# Minibinder interface with IrlR

A loop aspartate, paired with arginines from the starting binder, was the most distinctive residue of this site on the transcriptional activator protein IrlR. The binder was a helical miniprotein of 94 residues.

Target sequence: MRILIVEDEAKMASYLRKGLTEASYTVDVAENGKDGLFLALHEDFDLVVLDVMLPELDGFEVLRRLRAQKQTPVLLLTARDAIEDKVAGLELGADDYLLKPFAYAEFLARIRSLLRRAPRNVRDILHVADLEIDLLKRRVRRADARIDLTAQEFALLQLLAEREGEVLTRTFITSQIWDMNFDSDTNVVDAAIKRLRAKIDNAYEKKLIHTIRGMGYVLEDRS

Starting binder sequence: MSEEERREVEELRRELEELLREFQEAIERFEEFPNISDYLDRGVEILRRARRILRELARVPDPEERERFRRLERRLMDLLREMIRIVREALRRQ

Co-folded model of the target and the binder:
């Protein structure tokens, strides 16, 4: 799936591109409204991420002109929480909006919602050895014993389990679980892993959460 | 169109009609929302789900089914305009 990001701030554009590329999307970036509109009209994108505040041709004008020809899903990024701006975007044909600053996980959730082609199967349960994660009920069991996690601990476990066998860096985990304005202090990741281990690993002989020195963390069965 | 495809189209149609009823109900119950932002957010949620269904239904090759879905799309847009009208009126009273 191809996503166009129309954003003039290079740091924001790079941040979003990196995250979406890691989520296996093909990503193009336009640094202004004129180039963004040209690409959106002349190439086939599955979704356009459109910043409202753009030089020359602003995001509302890009949206207006795009909607004269195409119904490509549009997620607006806005720095202003004014109801009038939300209304203007919807009237022009935006599909959703997202207020800056935002967490990458929130951004990705909205992207997935706009692109969802309804796999009717909710993947309800993830398994890693004797660990069972019920995504719908948000319930965790290890060896048939129920384990109560905080919302943050659950999100971290889910991230590790969805990428079972893949070593996740502290920077990557931070980018997924904490918002984009977090100062990149990765000590919070180590503390969260410690708390998660205390609940799912420490009481069991088979450890599922592994530290890879100098690289990060992985969830896997190493039998 | 296979029988499985026809059932999927019918299920999507029912889901869209339910979303339109939910939208109409939210508009009629504007005064029950704590604030204008919550009202607007509810409408956006419904709109997002409805537009996703309409994009799926736009792929249906049967012209009669496509015309039926265009009528539902027009109804969705009318409801969106009404929601916007109510929001703008409420903002003027501030």
């Amino acid at each position: 799936m191809r996503i166009l990001i129309v954003e003039d701030e290079a740091k924001m554009a790079s941040y979003l591109r990196k995250g979406l590329t890691e989520a296996s999307y093909t990503v193009d970036v336009a640094e202004n409204g004129k180039d963004g509109l040209f690409l959106a009209l002349h190439e086939d994108f599955d979704l356009v991420v459109l910043d409202v505040m753009l030089p020359e041709l602003d995001g509302f004008e890009v949206l207006r002109r795009l909607r004269a020809q195409k119904q490509t899903p549009v997620l607006l990024l806005t720095a202003r929480d004014a109801i009038e701006d939300k209304v203007a975007g919807l009237e022009l044909g935006a599909d959703d909006y997202l207020l800056k600053p935002f967490a990458y996980a929130e951004f990705l959730a909205r992207i997935r919602s706009l692109l969802r082609r309804a796999p009717r199967n909710v993947r309800d349960i993830l398994h890693v050895a004797d660990l069972e994660i019920d995504l719908l009920k948000r319930r965790v069991r290890r060896a048939d014993a129920r384990i109560d996690l905080t919302a943050q601990e659950f999100a971290l476990l889910q991230l590790l389990a969805e990428r079972e066998g893949e070593v996740l860096t502290r920077t990557f985990i931070t980018s997924q679980i904490w918002d984009m304005n977090f100062d990149s202090d990765t000590n919070v990741v180590d503390a969260a892993i410690k708390r998660l281990r205390a609940k799912i690993d420490n009481a069991y002989e088979k450890k599922l959460i592994h530290t890879i020195r100098g690289m990060g963390y992985v969830l896997e069965d190493r039998s | 169109m296979s029988e499985e495809e026809r059932r999927e189209v019918e299920e999507l149609r029912r889901e869209l009609e339910e979303l339109l009823r939910e939208f109409q109900e939210a508009i009629e119950r504007f005064e029950e929302f704590p604030n204008i932002s919550d009202y607007l957010d509810r409408g956006v949620e419904i709109l997002r789900r409805a537009r996703r269904i309409l994009r799926e239904l736009a792929r249906v090759p049967d012209p009669e089914e496509r015309e039926r879905f265009r009528r539902l799309e027009r109804r969705l847009m009318d409801l969106l305009r009404e929601m916007i009208r109510i929001v703008r009126e409420a903002l003027r009273r501030q």

That aspartate, target D95, formed salt bridges with R51 and R55 on the binder's second helix. Along the same helix, I36, L40 and V44 covered a largely nonpolar patch made by target I83, K86, V87, L90 and Y97. Every structure and every gain or loss in binding described here was computed, and none was checked by experiment.

1. The swaps L40S and R55I made predicted affinity fall sharply. Binder L40 had rested against target K86 and V87, while R55 had met target P73 and D95. The candidate could not be placed reliably, so its contacts were unknown. Losing nonpolar bulk at one position and charge at the other could both have mattered. The starting binder remained the working design.

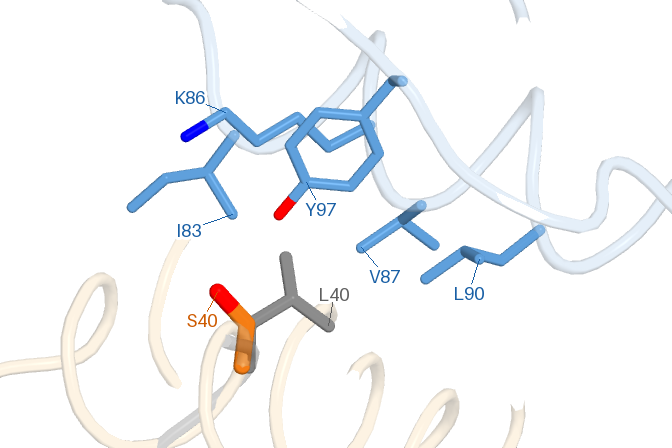
L40S overlaid on the earlier pose near target I83, K86, V87, L90 and Y97, with the old side chain gray, the new one orange and target residues blue. In every panel, a dashed line is a polar contact in that particular model; the text follows the consensus of the predictions, so the two can differ.

2. I36R with R88L was predicted to be very damaging. Binder I36 had touched target I83, and R88, on the third helix, had paired with target E91. No dependable pose emerged. The swaps put a charge beside a hydrophobic partner and a hydrophobic group beside an acid, and either mismatch may have been costly.

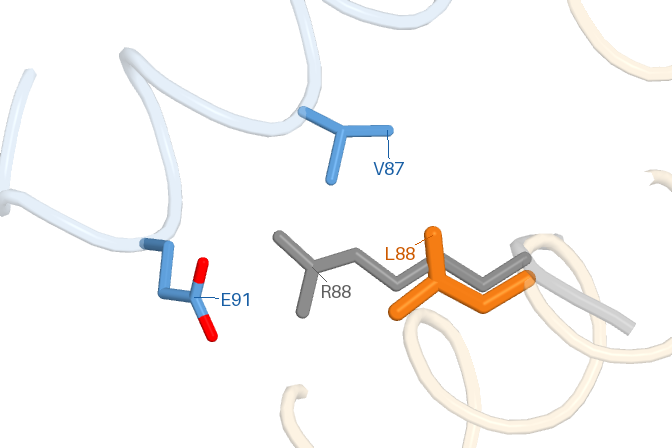
R88L overlaid on the earlier pose, with target V87 and E91.

3. Combining I36H and E56N was expected to hurt badly. Histidine replaced the binder's aliphatic contact with target I83, whereas E56 had only grazed target R117. That made position 36 the likelier cause, but the pose was uncertain and the swaps were not tested apart.

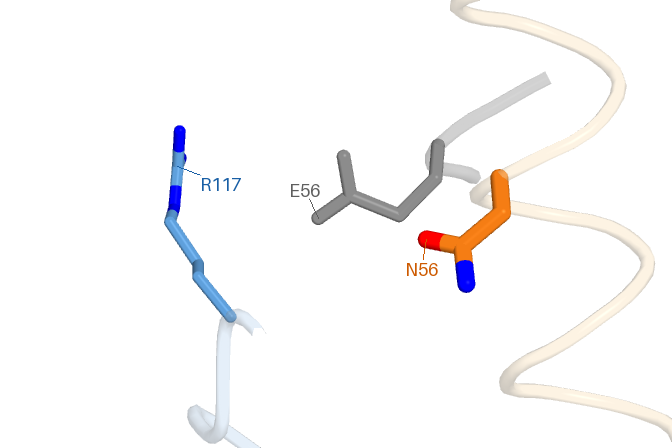
E56N overlaid on the earlier pose, beside target R117.

4. E15R was predicted to be harmless, with no clear gain. On the binder's first helix, E15 had lacked a lasting partner. The arginine reached target V122 and formed a salt bridge with target D124, but these peripheral contacts apparently added little. The swap was not kept.

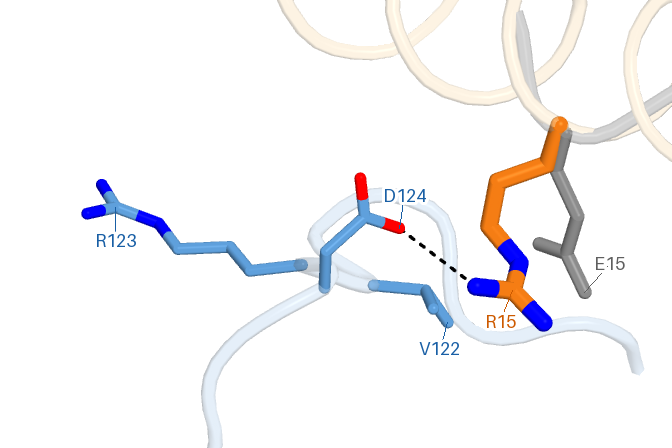
E15R with target V122, R123 and D124, the old binder overlaid on the new pose.

5. With I36A and R51A, predicted affinity fell steeply. Alanine shortened both the binder side chain that had met target I83 and one that had bridged to target D95. Any relief of repulsion between R51 and target R67 seemed insufficient to compensate, though there was no trustworthy pose to inspect.

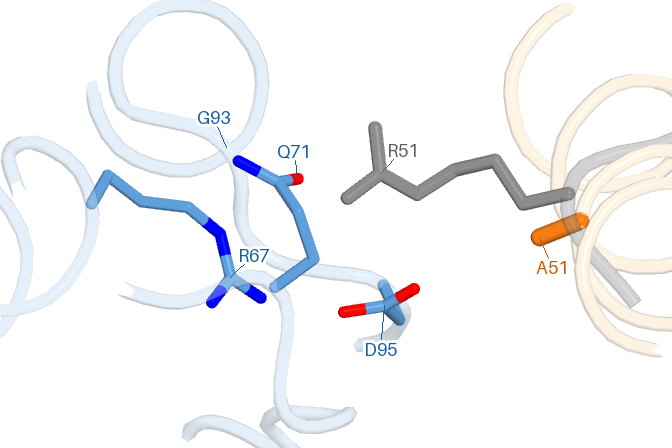
R51A overlaid on the earlier pose, among target R67, Q71, G93 and D95.

6. R52Q was predicted to be helpful. Binder R52 had lain against target R116, another positive residue, whereas glutamine made a hydrogen bond to the backbone of target S113. Binder R55 also gained a hydrogen bond to the backbone of target Q71, although it now sat near target R67. A neutral polar group probably suited this arginine-rich edge better. This candidate became the working design.

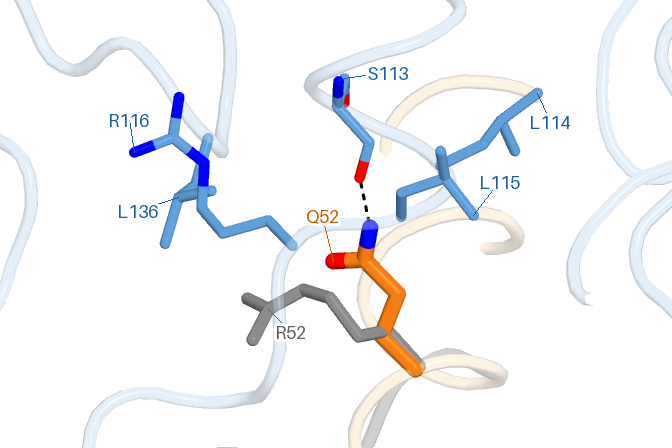
R52Q with target S113, L114 and R116, the old binder overlaid on the new pose.

7. R55L was expected to hurt. The binder's arginine had combined a salt bridge to target D95, a backbone hydrogen bond to target Q71 and packing against target P73. Leucine held no lasting contact, which suggested that this loop called for a long side chain with a positive tip.

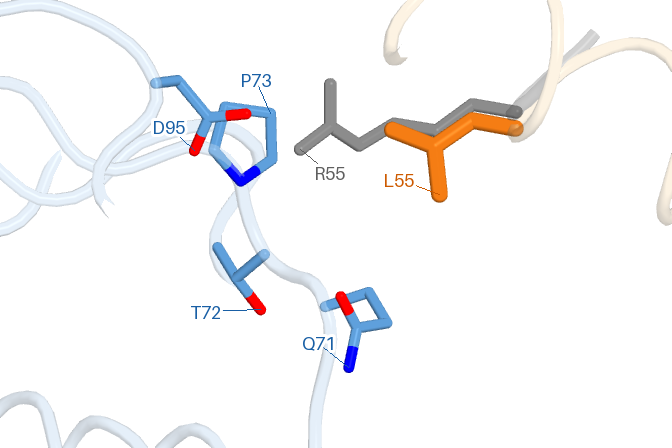
R55L near target Q71, T72, P73 and D95.

8. The pair R42L and E56L was predicted to be harmful. Binder position 42 exchanged its proximity to target R139 and R146 for packing against target K137. Position 56 gave up the salt bridge it now had with target R117 and touched target A118 instead. The lost charge pair may have outweighed the reduced repulsion, but neither swap was isolated.

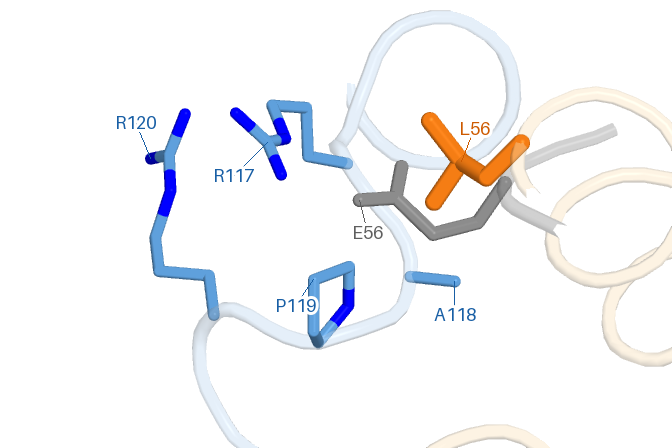
E56L beside target R117, A118, P119 and R120.

9. Predicted affinity fell a long way with I36W alone. Tryptophan still touched target I83, but neighboring binder L40 lost its contact with target V87. The large ring probably disturbed the fit along the hydrophobic patch.

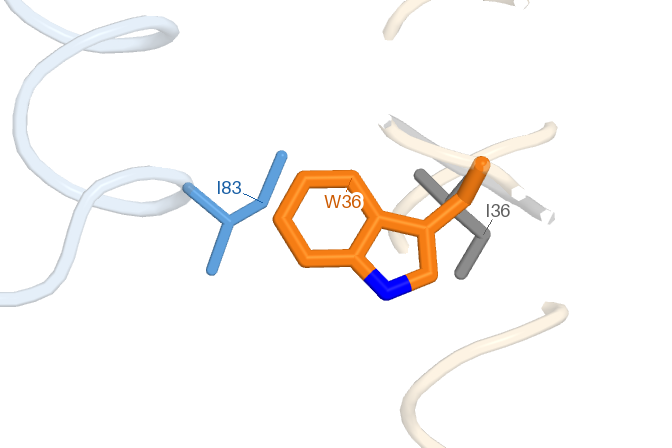
I36W next to target I83.

10. R55Y together with L80F was predicted to be damaging. Phenylalanine packed against target L90, which binder L80 had only brushed, but tyrosine kept none of the arginine's contacts. Binder L40 also parted from target V87, and binder D41 lost a salt bridge to target K86. Given the result for R55L, losing the arginine was a plausible cause.

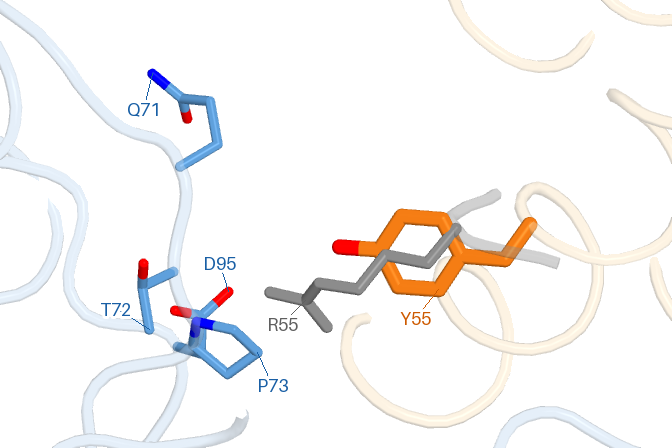
R55Y near target Q71, T72, P73 and D95.

11. Predicted affinity rose with V44I and L47N. The larger isoleucine kept target L90 and Y97 as partners and traded target D96 for K86. Asparagine settled against target L90, which binder L47 had scarcely reached. Binder L80 also met that leucine, and binder R51 gained a hydrogen bond to target Q71. Closer packing may have offset the polar links lost from binder E22, S37 and D41 to target R139, K86 and Y97, respectively. Both swaps entered the working design, their separate effects unknown.

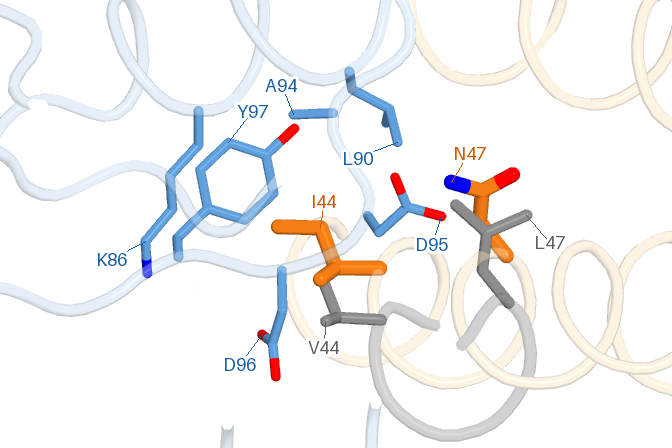
V44I and L47N with target K86, L90, A94, D95, D96 and Y97.

12. N47Y was predicted to be harmful. Tyrosine stayed against target L90, and binder D41 regained its hydrogen bond to target Y97. However, binder R48 lost contact with target L114, and binder R51 lost its hydrogen bonds to target Q71 and the G93 backbone. The bulky ring may have nudged these arginines out of place. N47 was retained.

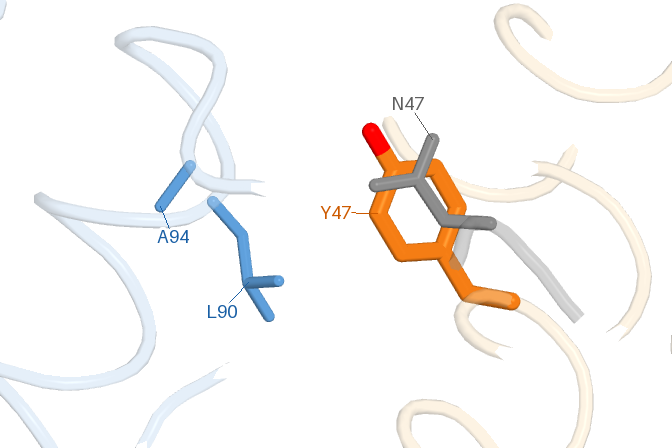
N47Y beside target L90 and A94.

13. E15R combined with M83F was predicted to be advantageous. Binder E15 had hardly touched target R120, while the arginine lay against target P119. Phenylalanine kept methionine's contact with target L90. Nearby, binder I84 shifted from target V87 to L90, and binder R88 picked up target V87. The earlier neutral result for E15R hinted that third-helix repacking mattered, but it came from a different background, so the credit remained uncertain. Both swaps were carried forward.

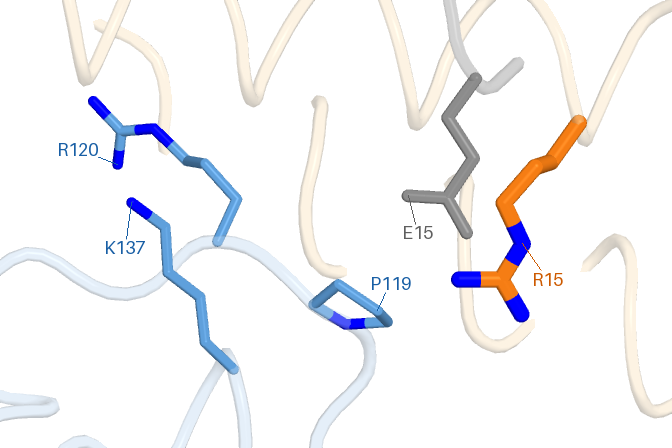
E15R near target P119, R120 and K137.

14. D78E was predicted to be tolerated, leaving the outcome about the same. Neither acid at this position on the binder's third helix made a lasting contact with the target, and the swap was not adopted.

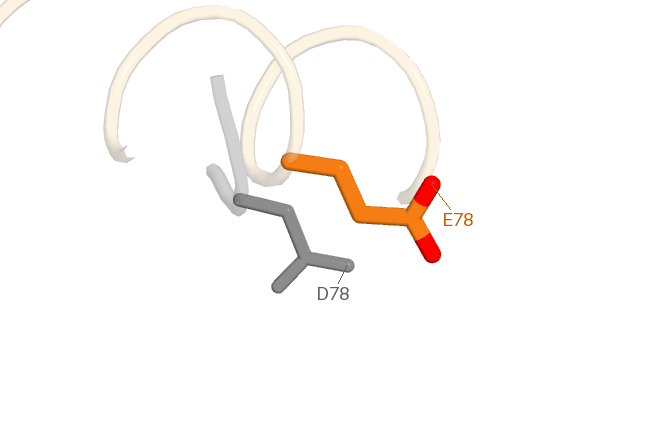
D78E, with no target residue close enough to draw.

15. Predicted affinity hardly moved with R68E. This binder position had no steady target partner with either charge. New contacts from binder E11 to target N121 and from binder E56 to target R117 brought no evident benefit, so the working design stayed unchanged.

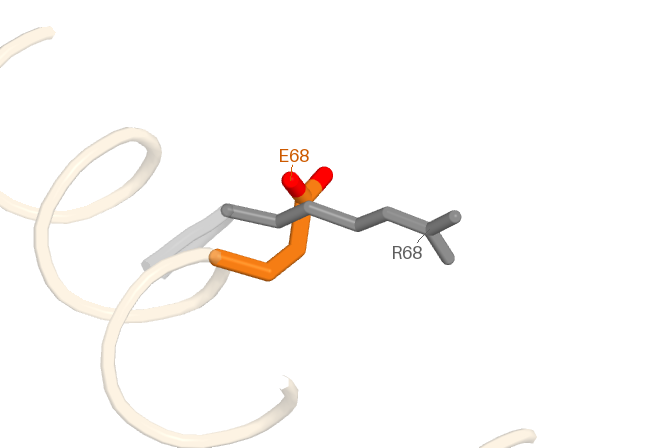
R68E, with no target residue within drawing range.

The best design was candidate 13, carrying E15R, V44I, L47N, R52Q and M83F. Its predicted affinity was far above that of the starting binder, and its interface was modelled with confidence.

Final binder sequence: MSEEERREVEELRRRLEELLREFQEAIERFEEFPNISDYLDRGIEINRRARQILRELARVPDPEERERFRRLERRLMDLLREFIRIVREALRRQ

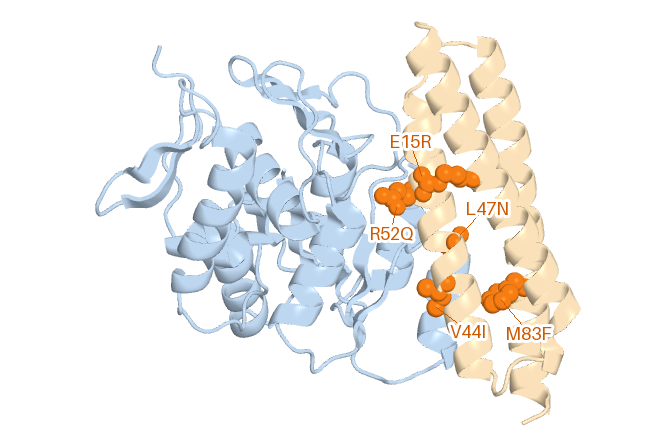
The whole final complex, with the target pale blue, the binder pale orange and side chains that differ from the start as orange spheres.

Overall, the predictions favored an interface carried by the binder's second helix, with aliphatic I36, L40 and I44 covering the patch from target I83 and V87 to L90 and Y97. Every candidate that replaced I36 fared much worse, although only tryptophan was tested alone. Around target L90, the favored arrangement combined a compact binder N47 with hydrophobic L80, F83 and I84 from the third helix, where R88 also paired with target E91.

On the polar side, the predictions favored keeping binder R48, R51 and R55 around target D95 and D96, with the clearest evidence for R55. They also preferred neutral glutamine to arginine at binder position 52, beside target R116. The changes they argued against were large rings at binder positions 36 and 47, and hydrophobic replacements for side chains that formed salt bridges with the target.